The target is a leucine-rich repeat protein from Sulfurovum, possibly a single domain of it: MHKQALEKIALCKKKKLTYLDLSGLGLTEVPSELAALIWLETLSLSDNHISDITPLSSLKKLHKLSLSHNRISDLSPLSSHAKMKFLFIQENHITNITPLHHLTALKKVVAHNNHIQDVTSLTSQQNLVYLDLKDNPIQDVNILNTFSNLLVIKI

The starting binder was a nanobody of 119 residues, numbered here sequentially along the chain and not by an antibody scheme: QVKLQESGGGLVQPGGSLRLSCASSVPVSSINIMGWYRQAPGKQRELVAGINRSGSTGYADSVKGRFTISRDDAKNTVFLQMNSLTTEDTAVYYCNALFLGGNSALEYWGQGTQVTVSS

Structure prediction before any mutation:
Amino acid sequence: MHKQALEKIALCKKKKLTYLDLSGLGLTEVPSELAALIWLETLSLSDNHISDITPLSSLKKLHKLSLSHNRISDLSPLSSHAKMKFLFIQENHITNITPLHHLTALKKVVAHNNHIQDVTSLTSQQNLVYLDLKDNPIQDVNILNTFSNLLVIKI
Amino acid sequence: QVKLQESGGGLVQPGGSLRLSCASSVPVSSINIMGWYRQAPGKQRELVAGINRSGSTGYADSVKGRFTISRDDAKNTVFLQMNSLTTEDTAVYYCNALFLGGNSALEYWGQGTQVTVSS
Repeated sequence: MHKQALEKIALCKKKKLTYLDLSGLGLTEVPSELAALIWLETLSLSDNHISDITPLSSLKKLHKLSLSHNRISDLSPLSSHAKMKFLFIQENHITNITPLHHLTALKKVVAHNNHIQDVTSLTSQQNLVYLDLKDNPIQDVNILNTFSNLLVIKI
Repeated sequence: QVKLQESGGGLVQPGGSLRLSCASSVPVSSINIMGWYRQAPGKQRELVAGINRSGSTGYADSVKGRFTISRDDAKNTVFLQMNSLTTEDTAVYYCNALFLGGNSALEYWGQGTQVTVSS
């Protein structure tokens, strides 16, 4: 599984591919080699056993990222990914989404099945159209009235 | 309880047009998001178009450029203008209203109106 991920990373690096799928490989950690792929625009790490996403902090060109179905709780490595438009973080252990505060290009966020209570950090996402927060202990949904483009909400 | 009543469905030839209406028992200006959804036989209900309180609109890719959602606050009505219809648009169309309050959202659905595009 780790060897398969390294082979895919090596091919992506050799061909300068903008898309990389490392989903379902039984990964317990993000391979450090991934951090060198700074041109990536689309990445999937879904359906693994990952908790530490620090290697992703260098991937500033990502506009689509799937981290679904992992063991992630700390989103701080994503705090400066200003080009992010589509983010899939469902089925993790997330409580704090304040790292998403500056990601003002976000159009779609899927975050169901986490432990999120406070969504006030999302109020700056003026481009947000789709927000899935189902199966989270959300405390106050009235703040969602401040989104000018939000059209789909699941809670 | 909020009541939503759809009308304007029917049978139409490919390339034709229909206008759906959704009358609300409460002021549409008080509803956070209103939308049109559709469900074809054997498929899941999907969003077609939405309009929020600020007047922003959005569309499914399959209908963008052909369908227009609008609202008339004085008539408490939301409309869906459907142009250039194809057989893929055949479905029951549902009006949806979403209210945000407290720690939850409340959804209300109309009974649906059938749109059939004959080949």

The site lay at the C-terminal end of the target sequence, from I138 to I155. It ran from a loop carrying Q139, D140 and V141, through a short helix at L144 to T146 and a second loop at F147 to L151, into a strand at V152 to K154. Every structure and outcome here was computed, with predicted interfaces deciding each verdict and nothing measured at the bench.

At the start, the binder's CDR1 hydrogen bonded to target N145 through N32 and rested against L151 and I153 through I33. In CDR2, N52, S54 and S56 all hydrogen bonded to the backbone of target S148. In CDR3, L98 and L100 met target I153, with L100 also covering L144 and N145, while G102 paired backbone to backbone with V141, N103 lay against Q139, and A105 against I155. Each variant was compared with the template, meaning the best design up to that point.

The first variant changed G to L at position 101, in CDR3, and ranked about the same. The glycine had only grazed target V141 and N142, and the leucine did no more. There was evidently room for a larger side chain, but it found nothing new to hold, so the starting design remained the template.

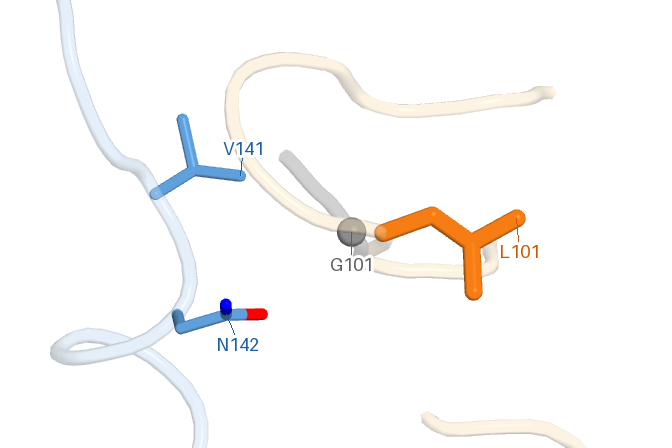
G to L at binder position 101 beside target V141 and N142, with the old side chain in gray, the new one in orange and target residues in blue. Here and below, any dashes link polar atoms that lie close in one sampled model; the discussion ignores those that don't recur across predictions.

The next combined S to A at position 54, G to L at 101, N to R at 103 and S to G at 104, and was computed to be neutral. Alanine, having no hydroxyl, gave up the hydrogen bond to target S148, and L101 made no lasting contact. R103 lay against target Q139 as the asparagine had, and position 104 stayed at the fringe of V141 and I155. The serine's hydrogen bond therefore looked dispensable, unless another substitution made up for it.

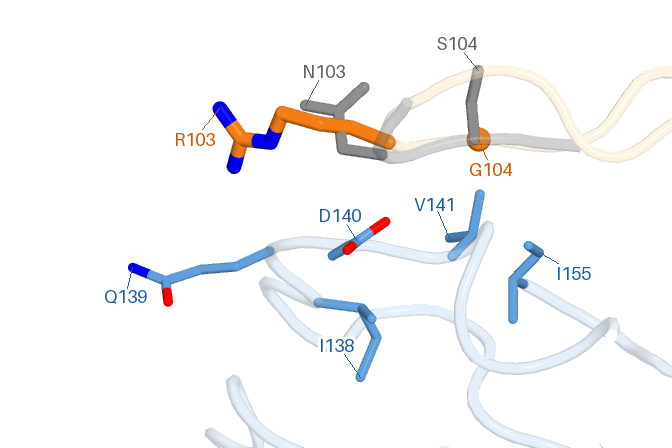
N to R at position 103 and S to G at 104, with target I138 to V141 and I155.

Changing N to S at position 103 on its own left the ranking essentially unchanged. The shorter serine no longer packed against target Q139 and merely brushed the loop from I138 to V141. That packing apparently contributed little.

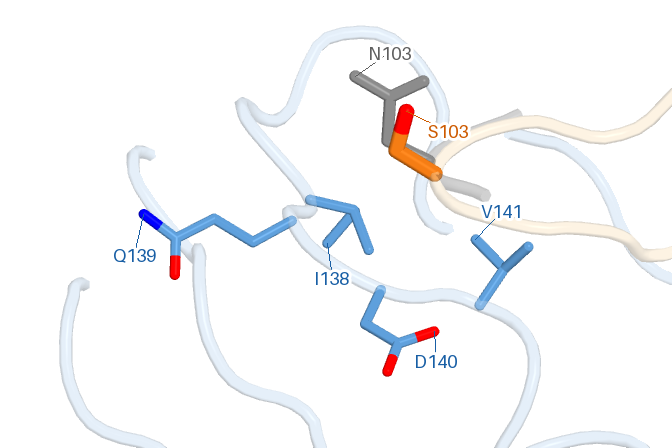
N to S at position 103, with target I138, Q139, D140 and V141.

A variant with I to T at position 33, S to W at 54 and S to N at 56 came out level with the template. The smaller T33 kept target L151 but let go of I153. W54 exchanged a hydrogen bond for packing against N145 and S148, and N56 kept the bond to the S148 backbone while dropping serine's other bond, to N149. Elsewhere, binder L47 picked up target V152, while CDR3 lost its contacts from L100 to I153, G102 to V141 and N103 to Q139. Gains and losses may have cancelled, and the template stood.

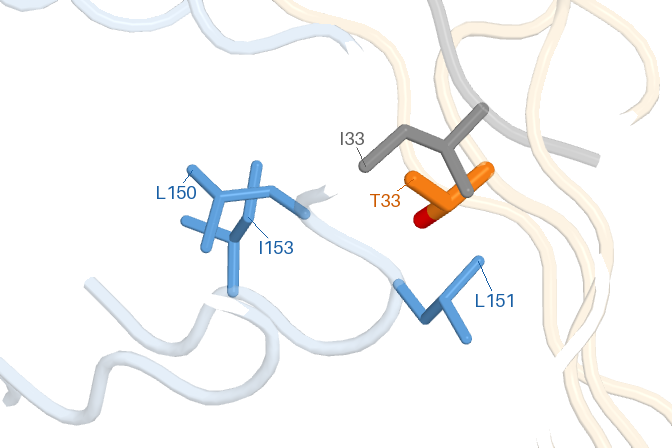
I to T at position 33, with target L150, L151 and I153.

Replacing I with L at position 33, with nothing else altered, ranked worse. Isoleucine had packed against target L151 and I153, whereas the leucine variant could not be placed on the target with confidence. The two residues are equally large and similarly hydrophobic, which points to shape. Isoleucine and the threonine just tolerated both branch at the beta carbon, and leucine's branch one atom farther out may have suited this spot less well.

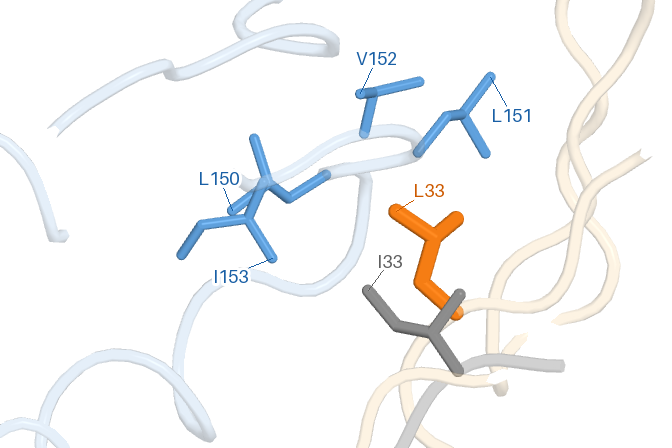
I to L at position 33, with target L150 to I153.

Then came S to L at position 54, G to R at 102, N to R at 103 and E to Y at 107, which together gave a predicted gain. L54 packed against target S148 in place of the hydrogen bond. R102 kept the backbone pairing with V141 and added a side chain that lay along the acidic D140 and formed a salt bridge with it. R103 only skimmed the same loop. At 107, where glutamate had made no stable contact, tyrosine hydrogen bonded to the backbone of target I153. The new contacts at 54, 102 and 107 were all plausible contributors, though none was isolated. This variant became the template.

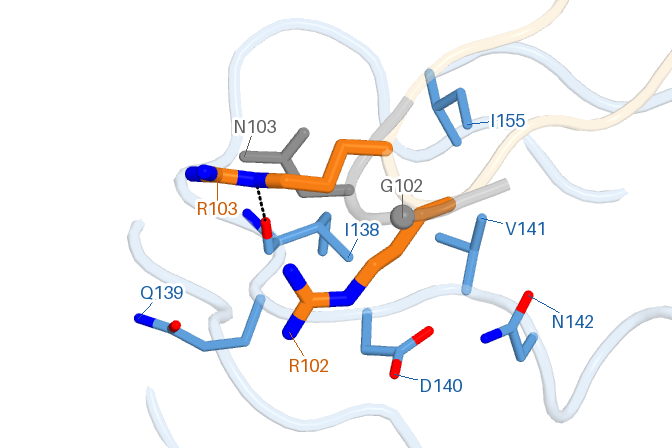
G to R at position 102 and N to R at 103, with target I138 to N142 and I155.

Three CDR2 substitutions, I to L at position 51, R to T at 53 and S to H at 56, made no appreciable difference to the ranking. Position 51 stayed marginal to target L151, and neither residue at 53 engaged the target. The histidine ring packed against S148, N149 and L151 and hydrogen bonded to N149, including its backbone, while serine's bond to S148 disappeared. A richer set of contacts did not make a better design, and the variant was set aside.

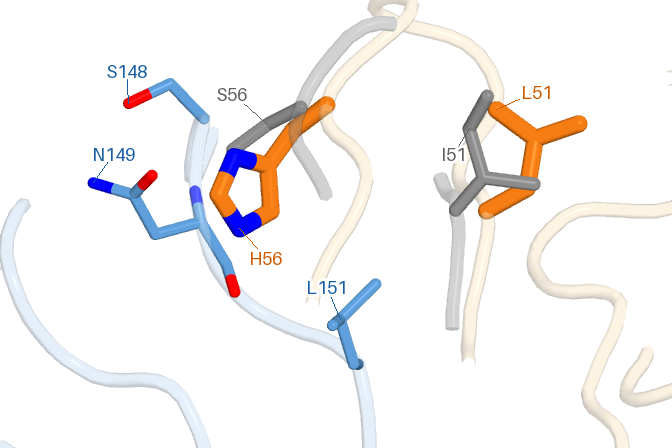
S to H at position 56 and I to L at 51, with target S148, N149 and L151.

Changing L to S at position 54, R to G at 102 and Y to D at 107 was computed to be unfavorable. S54 was left just brushing target S148, G102 retained the backbone bond to V141 but had no side chain for D140, and D107 made no bond to I153. Since R103 was still present, the earlier gain seemed to owe something to at least one of these three positions.

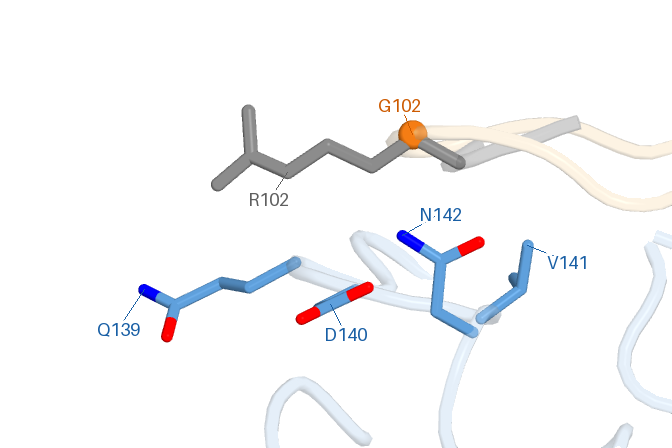
R to G at position 102, with target Q139 to N142.

With G to K at position 58, G to K at 101 and R to K at 102, the design ranked far worse. No reliable binding arrangement emerged, so there were no new contacts to inspect. Lysine preserved the charge at 102, and position 101 had already accepted leucine. G58, however, had sat at the edge of target L151, where a long charged side chain might be hard to accommodate. That was only a suspicion, as the three substitutions came together.

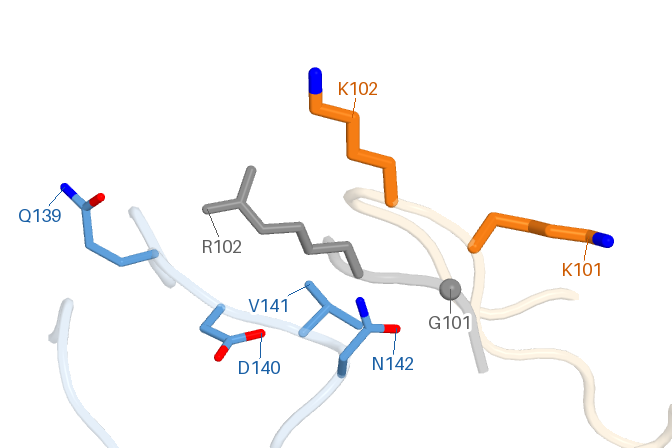
R to K at position 102 and G to K at 101, with target Q139 to N142.

G to L at position 101, tried alone on this template, again produced neither a predicted gain nor a loss and was not kept. The leucine lightly touched target V141 and N142, and the neighboring binder R102 lost its salt bridge to D140. Because the ranking held, that salt bridge was probably not essential.

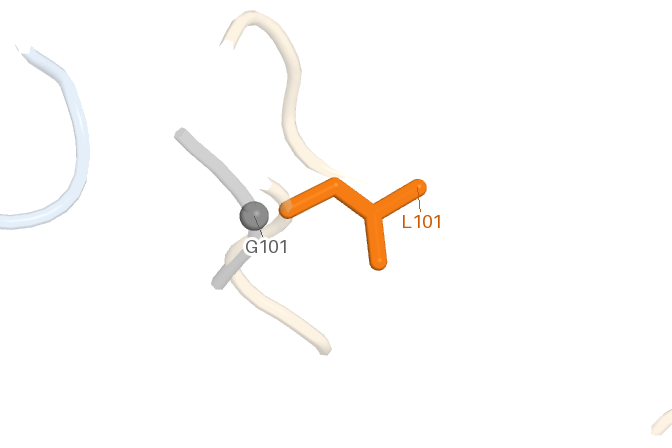
G to L at position 101, with no target residue near enough to be drawn.

Another variant carried G to K at position 50, L to I at 100, G to W at 101 and A to E at 105, and the result was a large predicted loss. In the template, G50 had bordered target L151, G101 had bordered V141, L100 had packed against V141, L144 and I153, and A105 against I155. The variant had no dependable placement. Putting charges beside two hydrophobic target residues could have been costly, as could reshaping position 100 or adding bulk at 101, but the causes could not be separated.

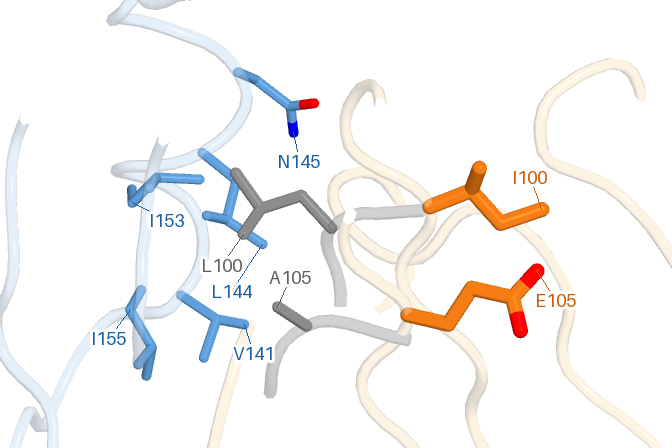
L to I at position 100 and A to E at 105, with target V141, L144, N145, I153 and I155.

The single substitution of L to Y at position 100 ranked far worse. Leucine had occupied the hydrophobic patch formed by target V141, L144 and I153, and with tyrosine the predicted complex became too uncertain to interpret. A longer, rigid ring with a polar tip perhaps could not settle there as this template presented it.

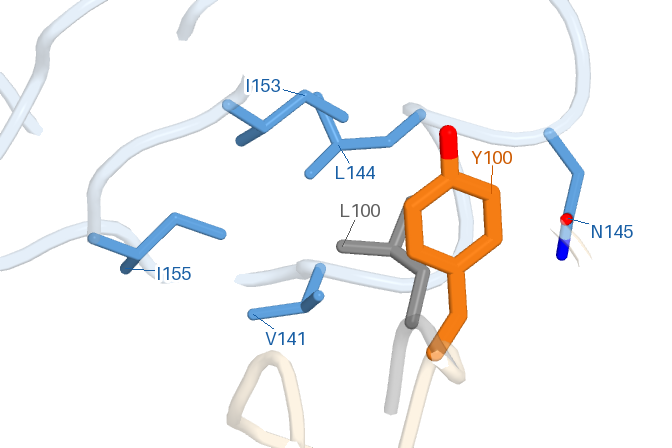
L to Y at position 100, with target V141, L144, N145, I153 and I155.

Within CDR3, L to V at position 98, F to I at 99 and G to L at 101 were together computed to be favorable. V98 had less contact with target I153 than the leucine had, position 99 stayed off the target, and L101 only grazed V141 and N142. The contacts did not explain the gain. L101 alone had twice been neutral, so the two beta-branched residues may have influenced the loop's shape, with or without its help. All three went into the new template.

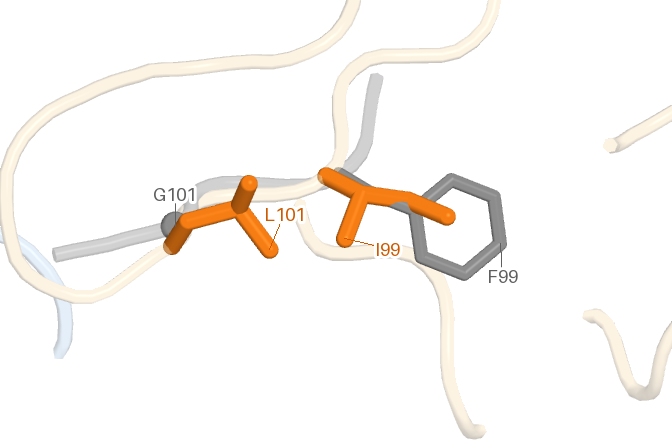
G to L at position 101 and F to I at 99, with no target residue close enough to be drawn.

Changing L to G at position 100 brought a large predicted loss. Leucine had been packing against target L144 and I153, and without it no confident complex was obtained. Glycine both removes hydrophobic surface and loosens the backbone, and either effect could have undermined this part of the interface.

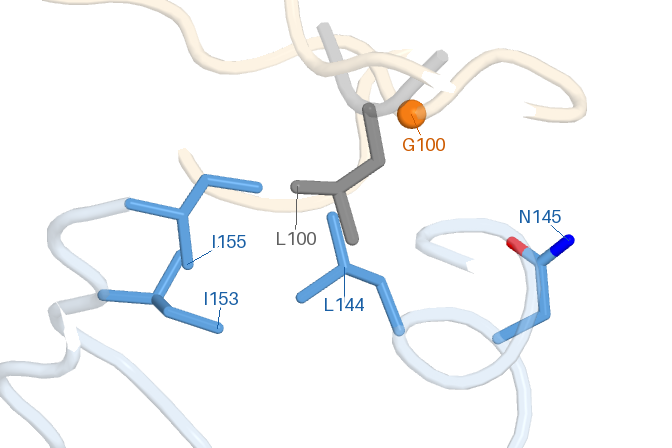
L to G at position 100, with target L144, N145, I153 and I155.

N to H at position 52, S to K at 104 and Y to E at 107 ranked on a par with the template. N52 had hydrogen bonded to the backbone of target S148 and L150 and packed against L151. Histidine bonded to the F147 backbone and leaned on S148, while binder S56 lost its bond to N149. K104 stayed peripheral. E107 gave up tyrosine's packing against I153 and its backbone bonds to I153 and I155, so the tyrosine was not indispensable in this combination. The template was retained.

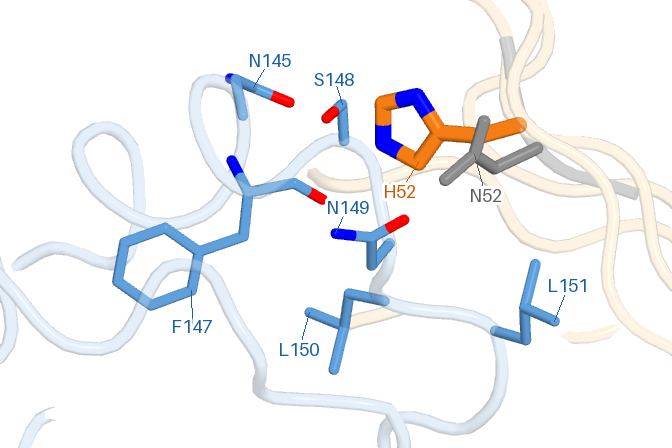
N to H at position 52, with target N145 and F147 to L151.

S to G at position 56, on its own, ranked better. Serine had hydrogen bonded to target N149, whereas glycine made only faint contact with S148 and L151, so the contacts did not account for the gain. Asparagine and histidine here had belonged to neutral variants despite their hydrogen bonds. Possibly polar contacts at this spot were worth little, and glycine let the CDR2 turn take an easier backbone conformation. G56 was carried forward.

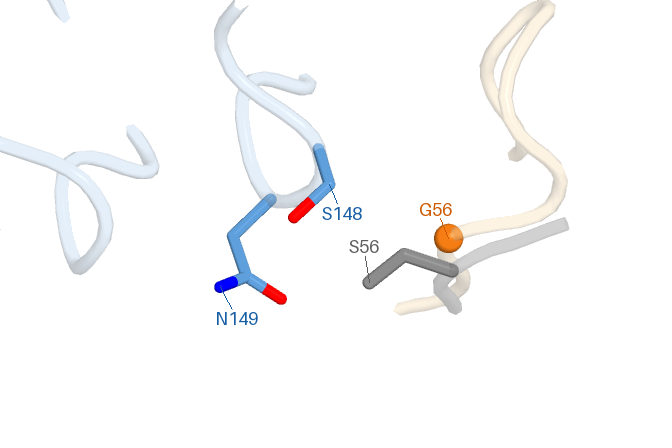
S to G at position 56, with target S148 and N149.

On that template, V to I at position 28, T to I at 57 and L to Y at 100 yielded a predicted gain. Position 28, in CDR1, stayed away from the target, and position 57 remained at the margin of L151. L100 had been packing against target I153, while Y100 lay against the helix at L144 and N145. The same tyrosine had earlier caused a large predicted loss. The intervening substitutions at 56, 98, 99 and 101, or its two companions here, may have allowed the ring a different placement. The variant was kept, although tyrosine could not be given the credit by itself.

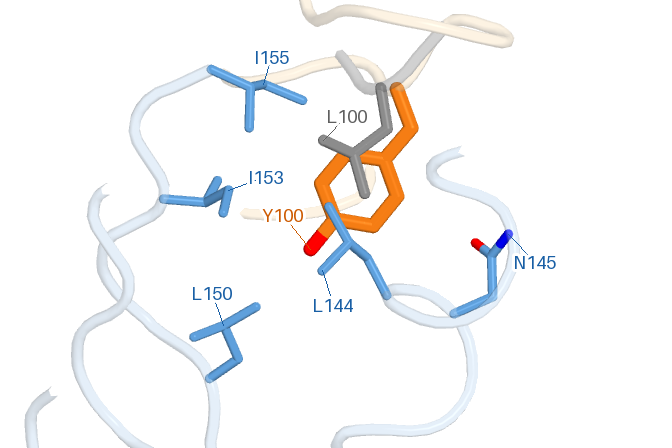
L to Y at position 100, with target L144, N145, L150, I153 and I155.

That variant was the best overall, ranking far better than the start, with a confidently predicted interface: QVKLQESGGGLVQPGGSLRLSCASSVPISSINIMGWYRQAPGKQRELVAGINRLGGIGYADSVKGRFTISRDDAKNTVFLQMNSLTTEDTAVYYCNAVIYLRRSALYYWGQGTQVTVSS

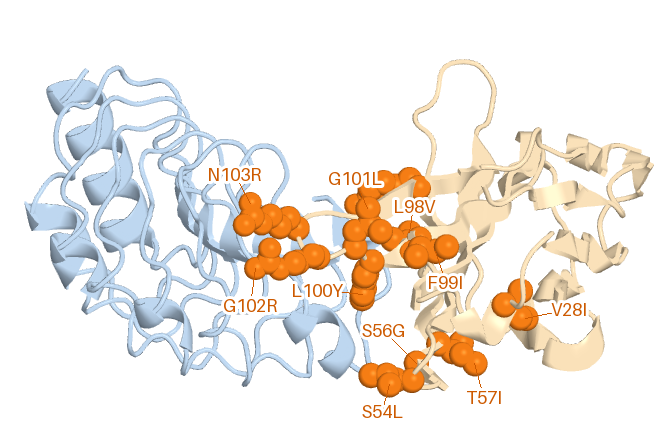
The whole final complex, with the target in pale blue, the binder in pale orange and the side chains that differ from the start as orange spheres.

For this target, the predictions favored covering its hydrophobic residues while hydrogen bonding to the exposed backbone around them. Binder position 100 needed a substantial hydrophobic side chain near target L144: leucine served, and tyrosine did so only in the later context. Position 33 favored a beta-branched residue against L151, with isoleucine retained. Around these, the best design bonded N32 to target N145 and N52 to the backbone of S148 and L150, packed L54 against T146 and S148, and set the small A105 against I155. Y107 bonded to the backbone of I153 and I155, R102 to that of V141, and R103 to that of Q139, with no salt bridge to D140 remaining. Positions 52, 54, 103 and 107 tolerated alternatives in some variants. Glycine was favored at 56, and V98, I99 and L101 as a group.

The predictions argued against glycine at 100, leucine at 33, and giving up L54, R102 and Y107 all at once. Less certainly, they warned against charged side chains at 50, 58 and 105, beside target L151 and I155, which appeared only in combined variants that ranked far worse.